Engineer: The target is a DUF4286 family protein from Saprolegniaceae: MAVVYEVVVTCEPAVADRLAEYMTERHLPQILATGCFAFIEFEQSTLHSYRTRYLADSQLDLDRYFAEHTATLRDDFAKHFPSGITSVERVNWNVLRTYRREVESASST

The starting binder is a nanobody, numbered sequentially along its chain: QVQLVETGGGLVQPGGSLRLSCTASGFTFSNYFMRWVRQAPGKGLEWLSGINLSGSYATYADSVKGRFTISRDNAKNTLYLQMNSLQPDDTAVYFCAAWLGILPKPGTRVKDKDYWGQGTQVTVSS

Modelled complex:
């Protein structure tokens, strides 16, 4: 059963642009490279609140991410943002079903 | 009441050594990633080192790698920083900090608070 790991980060205004750049250019590519997640979506709600949704194909992949990679990746985050992060919220979701609109297949180009 | 208290700072000669301690209370210490951060006079915060939950794996900033060693004793709720070959550029206030390191239960929302100590002064001078 697929799972979504959701992280919402709120920050001070002074670090918001640098946080978004760090996430898109360094942190999330590094997390994707672990092979634990099928995709990652990075979203903004307000100027100072960012959501990342990590889709793992199974709970085992998410557990492997925490066991093998989280410590190193959080140390990298702390190195780049020793201050300016006001809150972090985390939720795990089970994916019950996915619905997609029908689209042209890649082979029909 | 969550509390992190740093001790062991002081005045030391260049080339000397110090051992910092950070004693934690008010939370389950073994569930938290721990790190050391410093602030030199007139400068921003600089991350130095981090350590995983068990203490089996640690990372270091290039500026301190090979000279500083982070460790933890989960039975004593204490984080350590052994600092060797100290130089004047290491003069700073040193802080310990904590982030929750365990997975939230499915269907729960965990709000992490970043916990910080008050800091301890290290001065490296002749």
């Amino acid at each position: 059963m697929a799972v979504v790991y959701e992280v919402v980060v709120t920050c001070e205004p002074a670090v918001a642009d640098r946080l978004a750049e760090y996430m898109t250019e360094r942190h999330l590519p590094q997390i994707l490279a672990t092979g634990c997640f099928a995709f990652i979506e990075f979203e903004q709600s307000t100027l100072h609140s960012y959501r990342t949704r990590y889709l793992a194909d199974s709970q085992l992949d998410l557990d492997r991410y925490f066991a093998e990679h989280t410590a190193t990746l959080r140390d990298d985050f702390a190195k780049h943002f020793p201050s300016g992060i006001t809150s972090v919220e985390r939720v795990n979701w089970n994916v019950l079903r996915t619905y997609r609109r029908e689209v042209e297949s890649a082979s029909s180009t | 009441q969550v509390q992190l208290v740093e001790t062991g700072g002081g005045l030391v000669q260049p080339g000397g050594s110090l051992r910092l301690s950070c004693t934690a209370s008010g939370f389950t210490f073994s569930n938290y990633f721990m790190r050391w951060v410093r602030q030199a006079p007139g400068k921003g915060l600089e991350w130095l080192s981090g350590i995983n939950l068990s203490g089996s794996y640690a990372t270091y900033a290039d500026s301190v790698k090979g000279r500083f060693t982070i460790s933890r004793d989960n039975a004593k709720n204490t984080l350590y920083l052994q600092m060797n070959s100290l130089q004047p550029d290491d003069t700073a206030v040193y802080f310990c900090a904590a982030w929750l390191g365990i997975l939230p239960k499915p269907g729960t929302r965990v709000k992490d608070k970043d916990y910080w100590g008050q800091g301890t002064q290290v001065t490296v001078s002749s």

Where does it sit?

Analyst: Its CDR3 loop runs along the target strand spanning Val88 to Asn92, while CDR1, CDR2, the framework and part of CDR3 meet the neighboring helical surface. All structures and binding changes here are computed, not measured.

Engineer: Binder Arg109 forms salt bridges with target Glu6 and Glu89 and rests against Val91. Is R109S predicted to leave binding unaffected?

Analyst: No, predicted binding drops. No reliable pose emerges, but serine is probably too short and neutral to engage those glutamates.

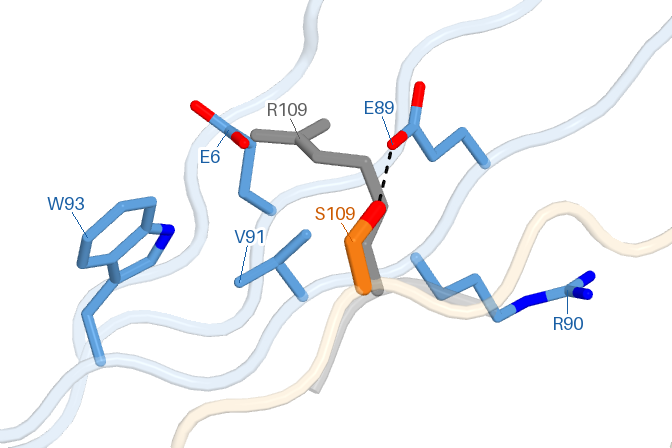
R109S near target Glu6, Glu89 and Val91, with the old side chain gray, the new one orange and target residues blue. Throughout, dashed lines are the polar contacts of just the one model drawn; the text counts only contacts that most of the models share.

Engineer: Binder Phe33 touches target Thr70, Ala71 and Arg74, and binder Trp99 touches target Arg74 and Phe77. What affinity change is expected for F33T with W99V?

Analyst: A large predicted decrease, with placement uncertain. Smaller side chains may leave the helical surface uncovered, though neither edit can be blamed individually.

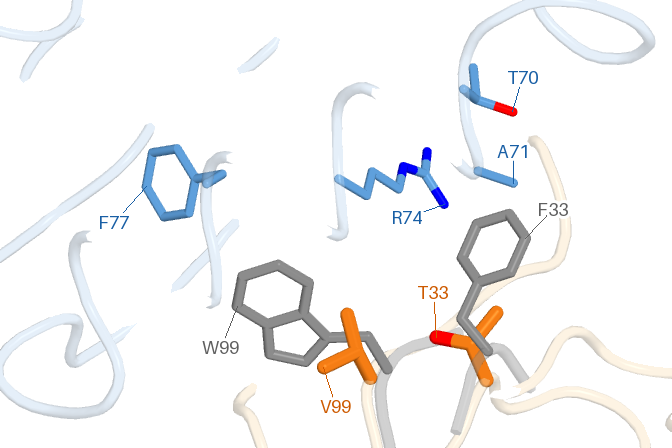
F33T and W99V near target Thr70, Ala71, Arg74 and Phe77.

Engineer: Is R109W, replacing the arginine that pairs with the target glutamates, expected to help or hurt?

Analyst: Hurt, in the prediction. The pose is unresolved, but bulk seems a poor substitute for charge.

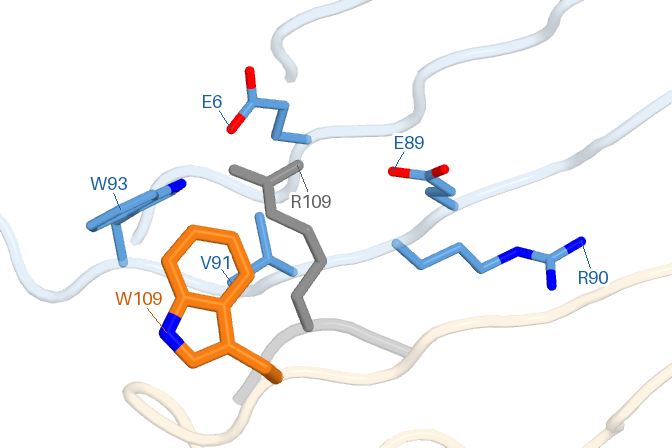
R109W near target Glu6, Glu89 and Val91.

Engineer: Binder Val110 shares a backbone hydrogen bond with target Arg90. Does V110W leave predicted binding unaffected?

Analyst: Yes, essentially, so the starting design stays. Tryptophan keeps that bond and lies against target Tyr5, Arg90 and Asn92. Packing lost elsewhere, including at target Phe77 and Ala78, may offset this.

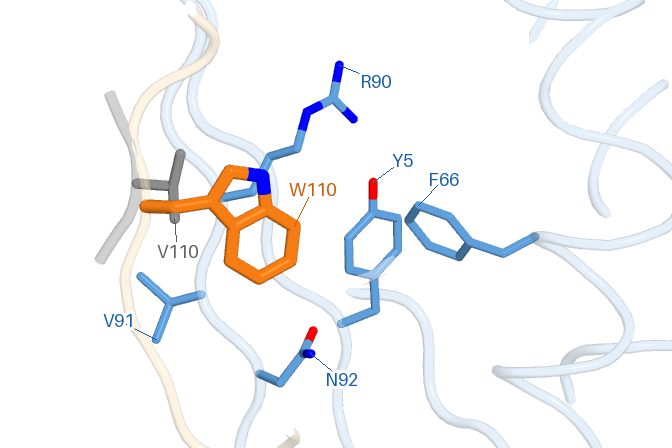
V110W near target Tyr5, Arg90 and Asn92.

Engineer: Binder Lys105 has no consistent target contact. What is the expected affinity change for K105P?

Analyst: A predicted increase, making this the best design so far and the base for further edits. Proline makes no consistent contact either, and some packing on target Phe77, Ala78 and Pro82 disappears. Contacts don't explain the gain; proline may stiffen CDR3 in a useful shape.

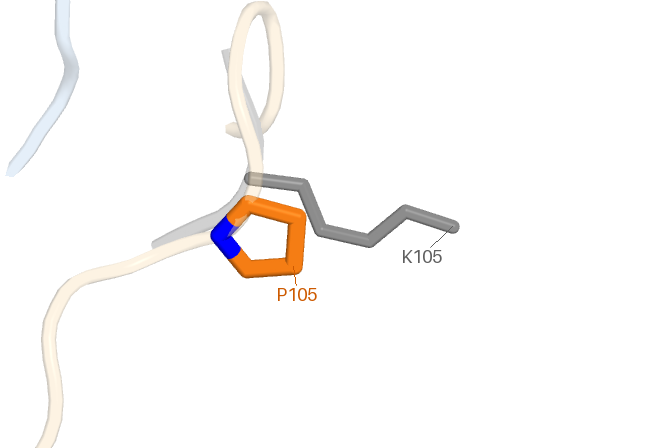
K105P, with no target residue close enough to draw.

Engineer: Binder Leu103 nestles against target Leu62 and Phe66, and binder Val110 pairs with target Arg90's backbone. Is L103Y with V110Y predicted to help or hurt?

Analyst: Hurt, with a large computed loss. Binder Tyr110 keeps the backbone bond, while Tyr103 hydrogen-bonds to target Gln59 and Asp63 and still meets Leu62 and Phe66. These contacts don't account for the loss.

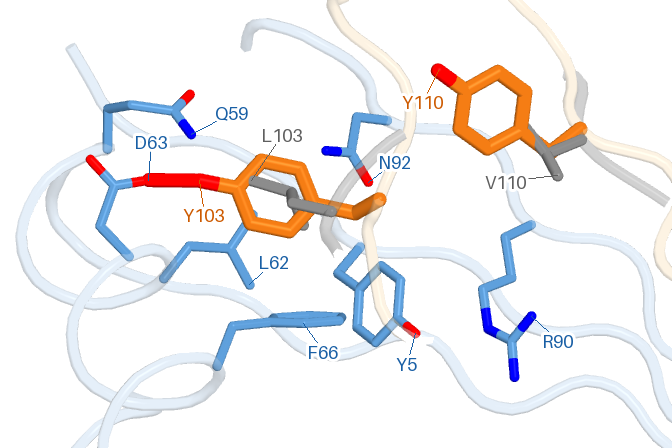
L103Y and V110Y near target Gln59, Asp63, Phe66 and Arg90.

Engineer: Binder Thr108 grazes target Arg90 through Asn92, and binder Lys111 lies against target Glu89. Does T108N with K111R leave modelled binding unaffected?

Analyst: No, modelled binding falls sharply despite the conserved charge. Without a dependable pose, the cause and each edit's share are unclear.

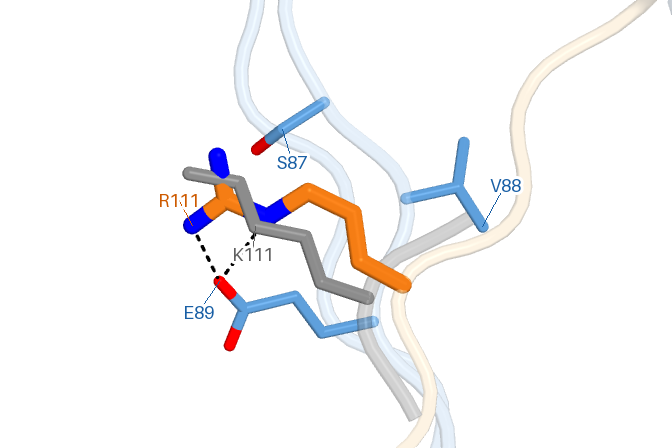
K111R near target Ser87, Val88 and Glu89.

Engineer: Binder Gly50 brushes target Asp75, and binder Gly101 brushes target Phe66 and Arg74. What affinity change is expected for G50A with G101I?

Analyst: A large predicted decrease, with no settled pose. Added side chains may crowd their surroundings or prevent a backbone shape that glycine allows.

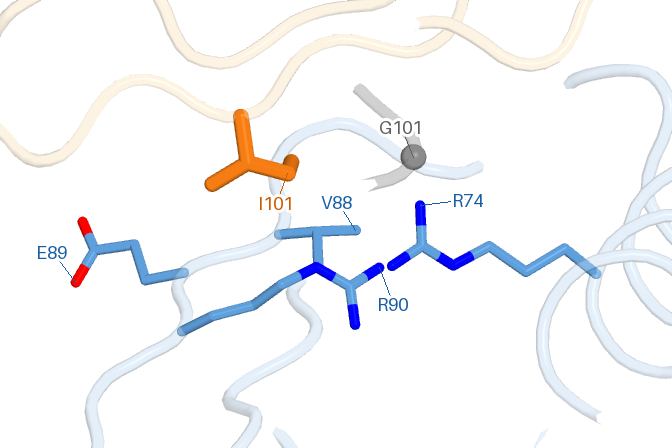
G101I laid onto the earlier design's pose, near target Arg74, Val88 and Arg90.

Engineer: Binder Tyr57 skims target Thr72, and binder Arg109 bridges the target glutamates. Is Y57T with R109S expected to help or hurt?

Analyst: Hurt badly, as modelled. Binder Thr57 has no lasting contact and Ser109 only grazes target Val91. The missing salt bridges probably contribute, given the earlier R109S variant.

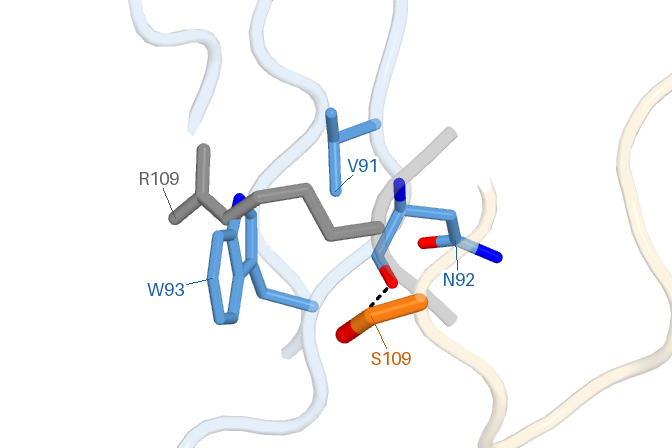
R109S near target Val91, Asn92 and Trp93, with the old binder laid onto the new pose.

Engineer: Besides those bridges, binder Arg109 touches target Val91. Does R109I leave predicted binding unaffected?

Analyst: No, predicted binding drops steeply. Isoleucine still meets target Val91, but the pose shifts and backbone hydrogen bonds to target Val88, Arg90 and Asn92 vanish. The salt bridges may keep CDR3 aligned with the strand.

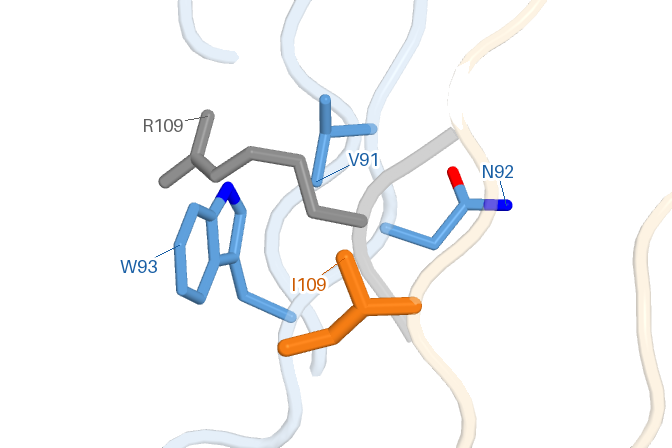
R109I near target Val91, Asn92 and Trp93, with the old binder laid onto the new pose.

Engineer: Binder Asn52 lightly touches target Ala71, and binder Trp99 now covers target Arg74 and Ala78. What affinity change is expected for N52G with W99R?

Analyst: A large predicted decrease, without a trustworthy pose. Replacing an aromatic ring with positive charge beside target Arg74 may be costly, though N52G could contribute.

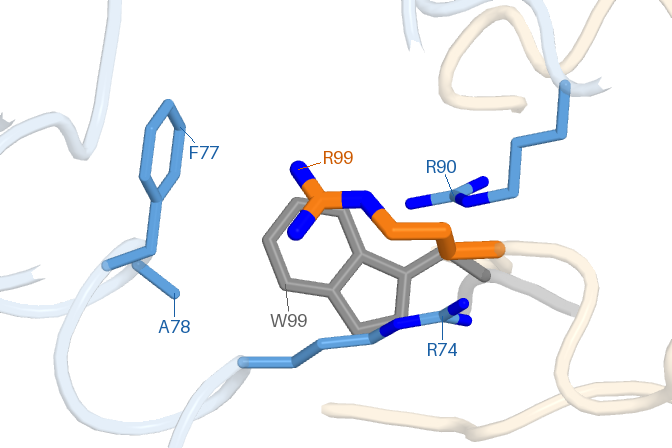
W99R near target Arg74, Phe77 and Ala78.

Engineer: R109Y with V110E changes the partners of the target glutamates and of target Arg90's backbone. Is it predicted to help or hurt?

Analyst: Hurt severely, in the prediction, and placement is uncertain. Removing positive charge and adding negative charge probably suits this acidic patch poorly.

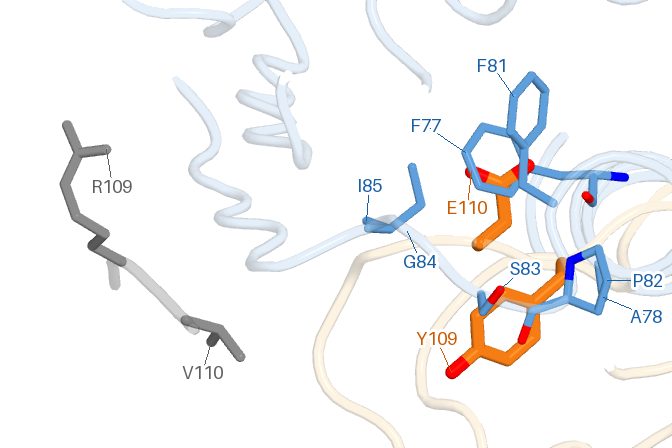
R109Y and V110E laid onto the earlier design's pose, with target Phe77, Phe81 and Pro82 drawn.

Engineer: Does L103Y alone, replacing the leucine against target Leu62 and Phe66, leave computed binding unaffected?

Analyst: No, computed binding drops, though less than with V110Y included. Tyrosine hydrogen-bonds to target Gln59 and touches Phe66 and Asn92. Both Tyr103 variants fare worse despite new hydrogen bonds, suggesting this hydrophobic patch prefers the smaller, nonpolar leucine.

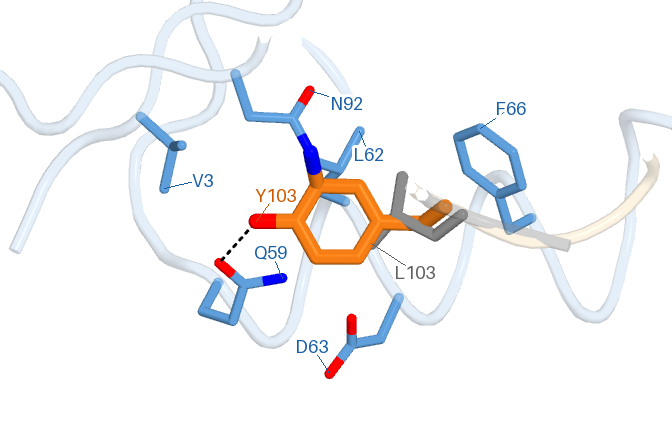
L103Y near target Gln59, Leu62, Phe66 and Asn92.

Engineer: Binder Arg109 and Lys111 both meet target Glu89. What affinity change is expected for R109W with K111G?

Analyst: A large predicted decrease, with no clear pose. Losing both positive charges is a plausible cause, and glycine may also loosen the loop.

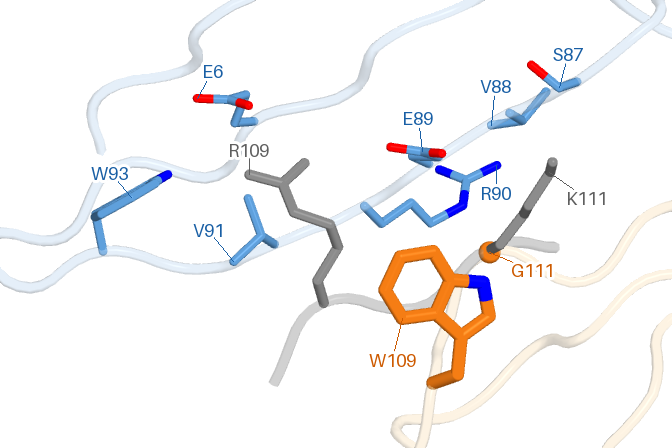
R109W and K111G laid onto the earlier design's pose, near target Glu6, Glu89 and Val91.

Engineer: Binder Asp112 bonds to target Val88's backbone and forms a salt bridge with target Arg90. Is D112E expected to help or hurt?

Analyst: Neither, really, as modelled, so aspartate stays. Glutamate preserves both interactions, and binder Gly107 gains a backbone bond to target Asn92. Either acid seems to fit.

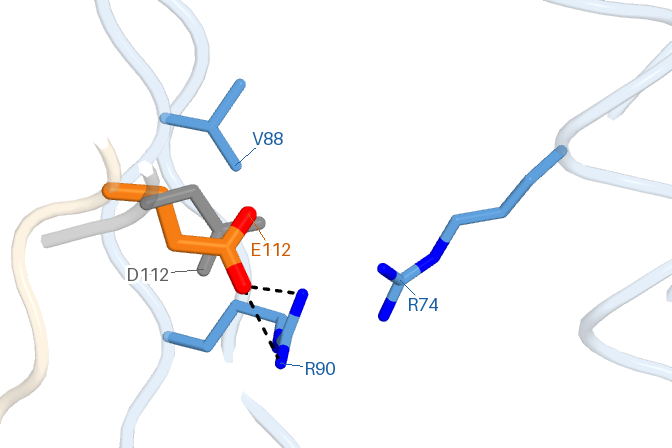
D112E near target Arg74, Val88 and Arg90.

Engineer: Binder Pro104 leans on target Arg90, and its backbone hydrogen-bonds to target Asn92. Does P104A leave predicted binding unaffected?

Analyst: No, predicted binding falls greatly. Alanine keeps the hydrogen bond but loses the packing. Proline's ring may also hold the loop in shape.

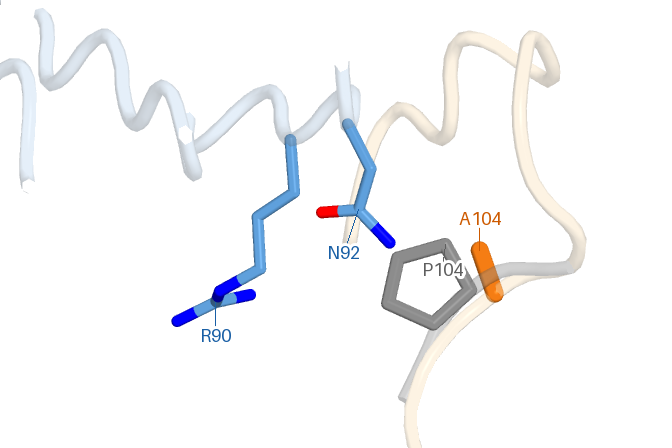
P104A near target Arg90 and Asn92.

Engineer: Binder Tyr57 skims target Thr72, while binder Pro106 has no regular contact. What affinity change is expected for Y57I with P106I?

Analyst: A predicted increase, so both edits join the best design so far. Binder Ile57 still only skims target Thr72. Binder Ile106 settles against target Asn92 and Asn94, and binder Gly107 gains a backbone bond to target Asn92. Extended strand contact may explain the gain, but neither edit is isolated.

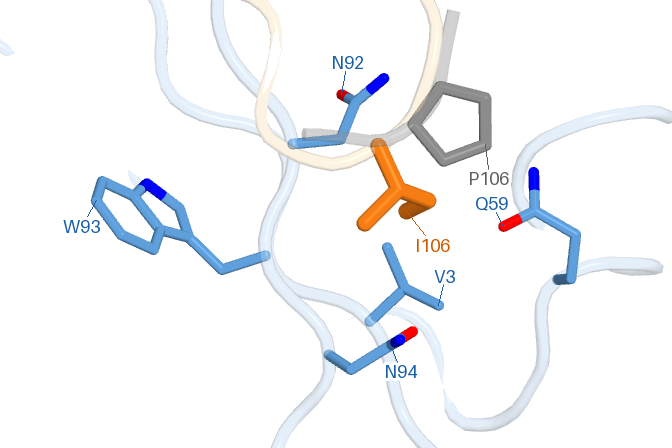
P106I near target Asn92, Trp93 and Asn94.

Engineer: R109M puts a long, neutral side chain where arginine bridges target Glu6 and Glu89. Is it predicted to help or hurt?

Analyst: Hurt, in the prediction. Methionine only brushes target Glu89, Arg90 and Val91, so length without charge appears insufficient.

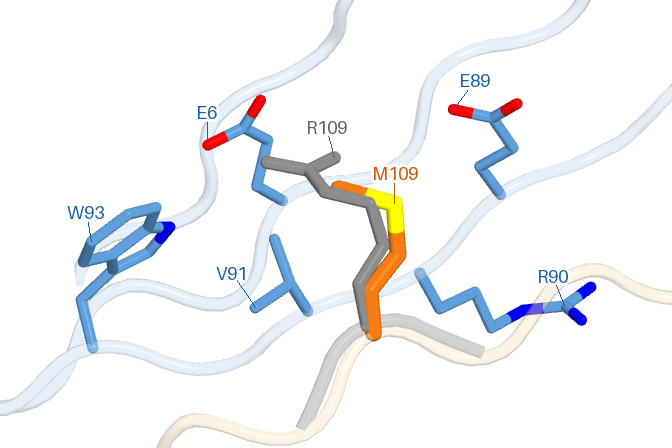
R109M near target Glu6, Glu89 and Val91.

Engineer: Which design is best overall?

Analyst: The one carrying Y57I, K105P and P106I, predicted to bind far better than the start, with a confidently modelled interface: QVQLVETGGGLVQPGGSLRLSCTASGFTFSNYFMRWVRQAPGKGLEWLSGINLSGSIATYADSVKGRFTISRDNAKNTLYLQMNSLQPDDTAVYFCAAWLGILPPIGTRVKDKDYWGQGTQVTVSS

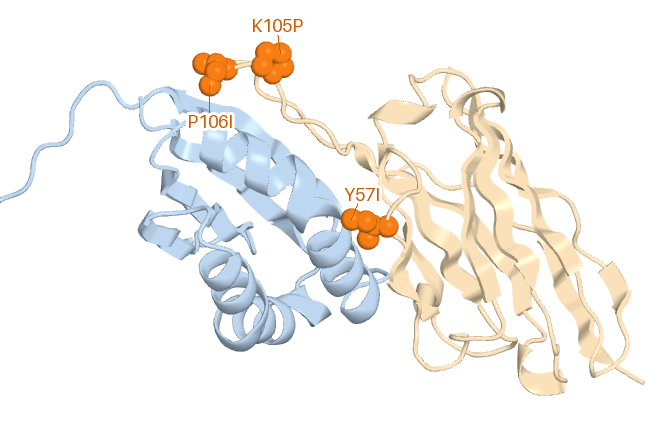
The final complex, with the target pale blue, the binder pale orange and side chains that differ from the start as orange spheres.

Engineer: What does this target want from a binder?

Analyst: The predictions favor a CDR3 whose backbone pairs with the target strand at Val88, Arg90 and Asn92, supported by complementary charges. That means binder Arg109 facing target Glu6 and Glu89, and either acid at binder position 112 facing target Arg90. They also favor binder Leu103 against target Leu62 and Phe66, and prolines at binder positions 104 and 105, probably for loop shape.

Edits made only in pairs give weaker support for binder Ile57, Ile106 and Lys111, for the aromatic Phe33 and Trp99 over the helical surface, and for keeping Gly50 and Gly101.

Avoid neutral replacements for binder Arg109, tyrosine at 103 and alanine at 104. Extra contacts alone do not ensure better predicted binding, as tryptophan at binder position 110 shows.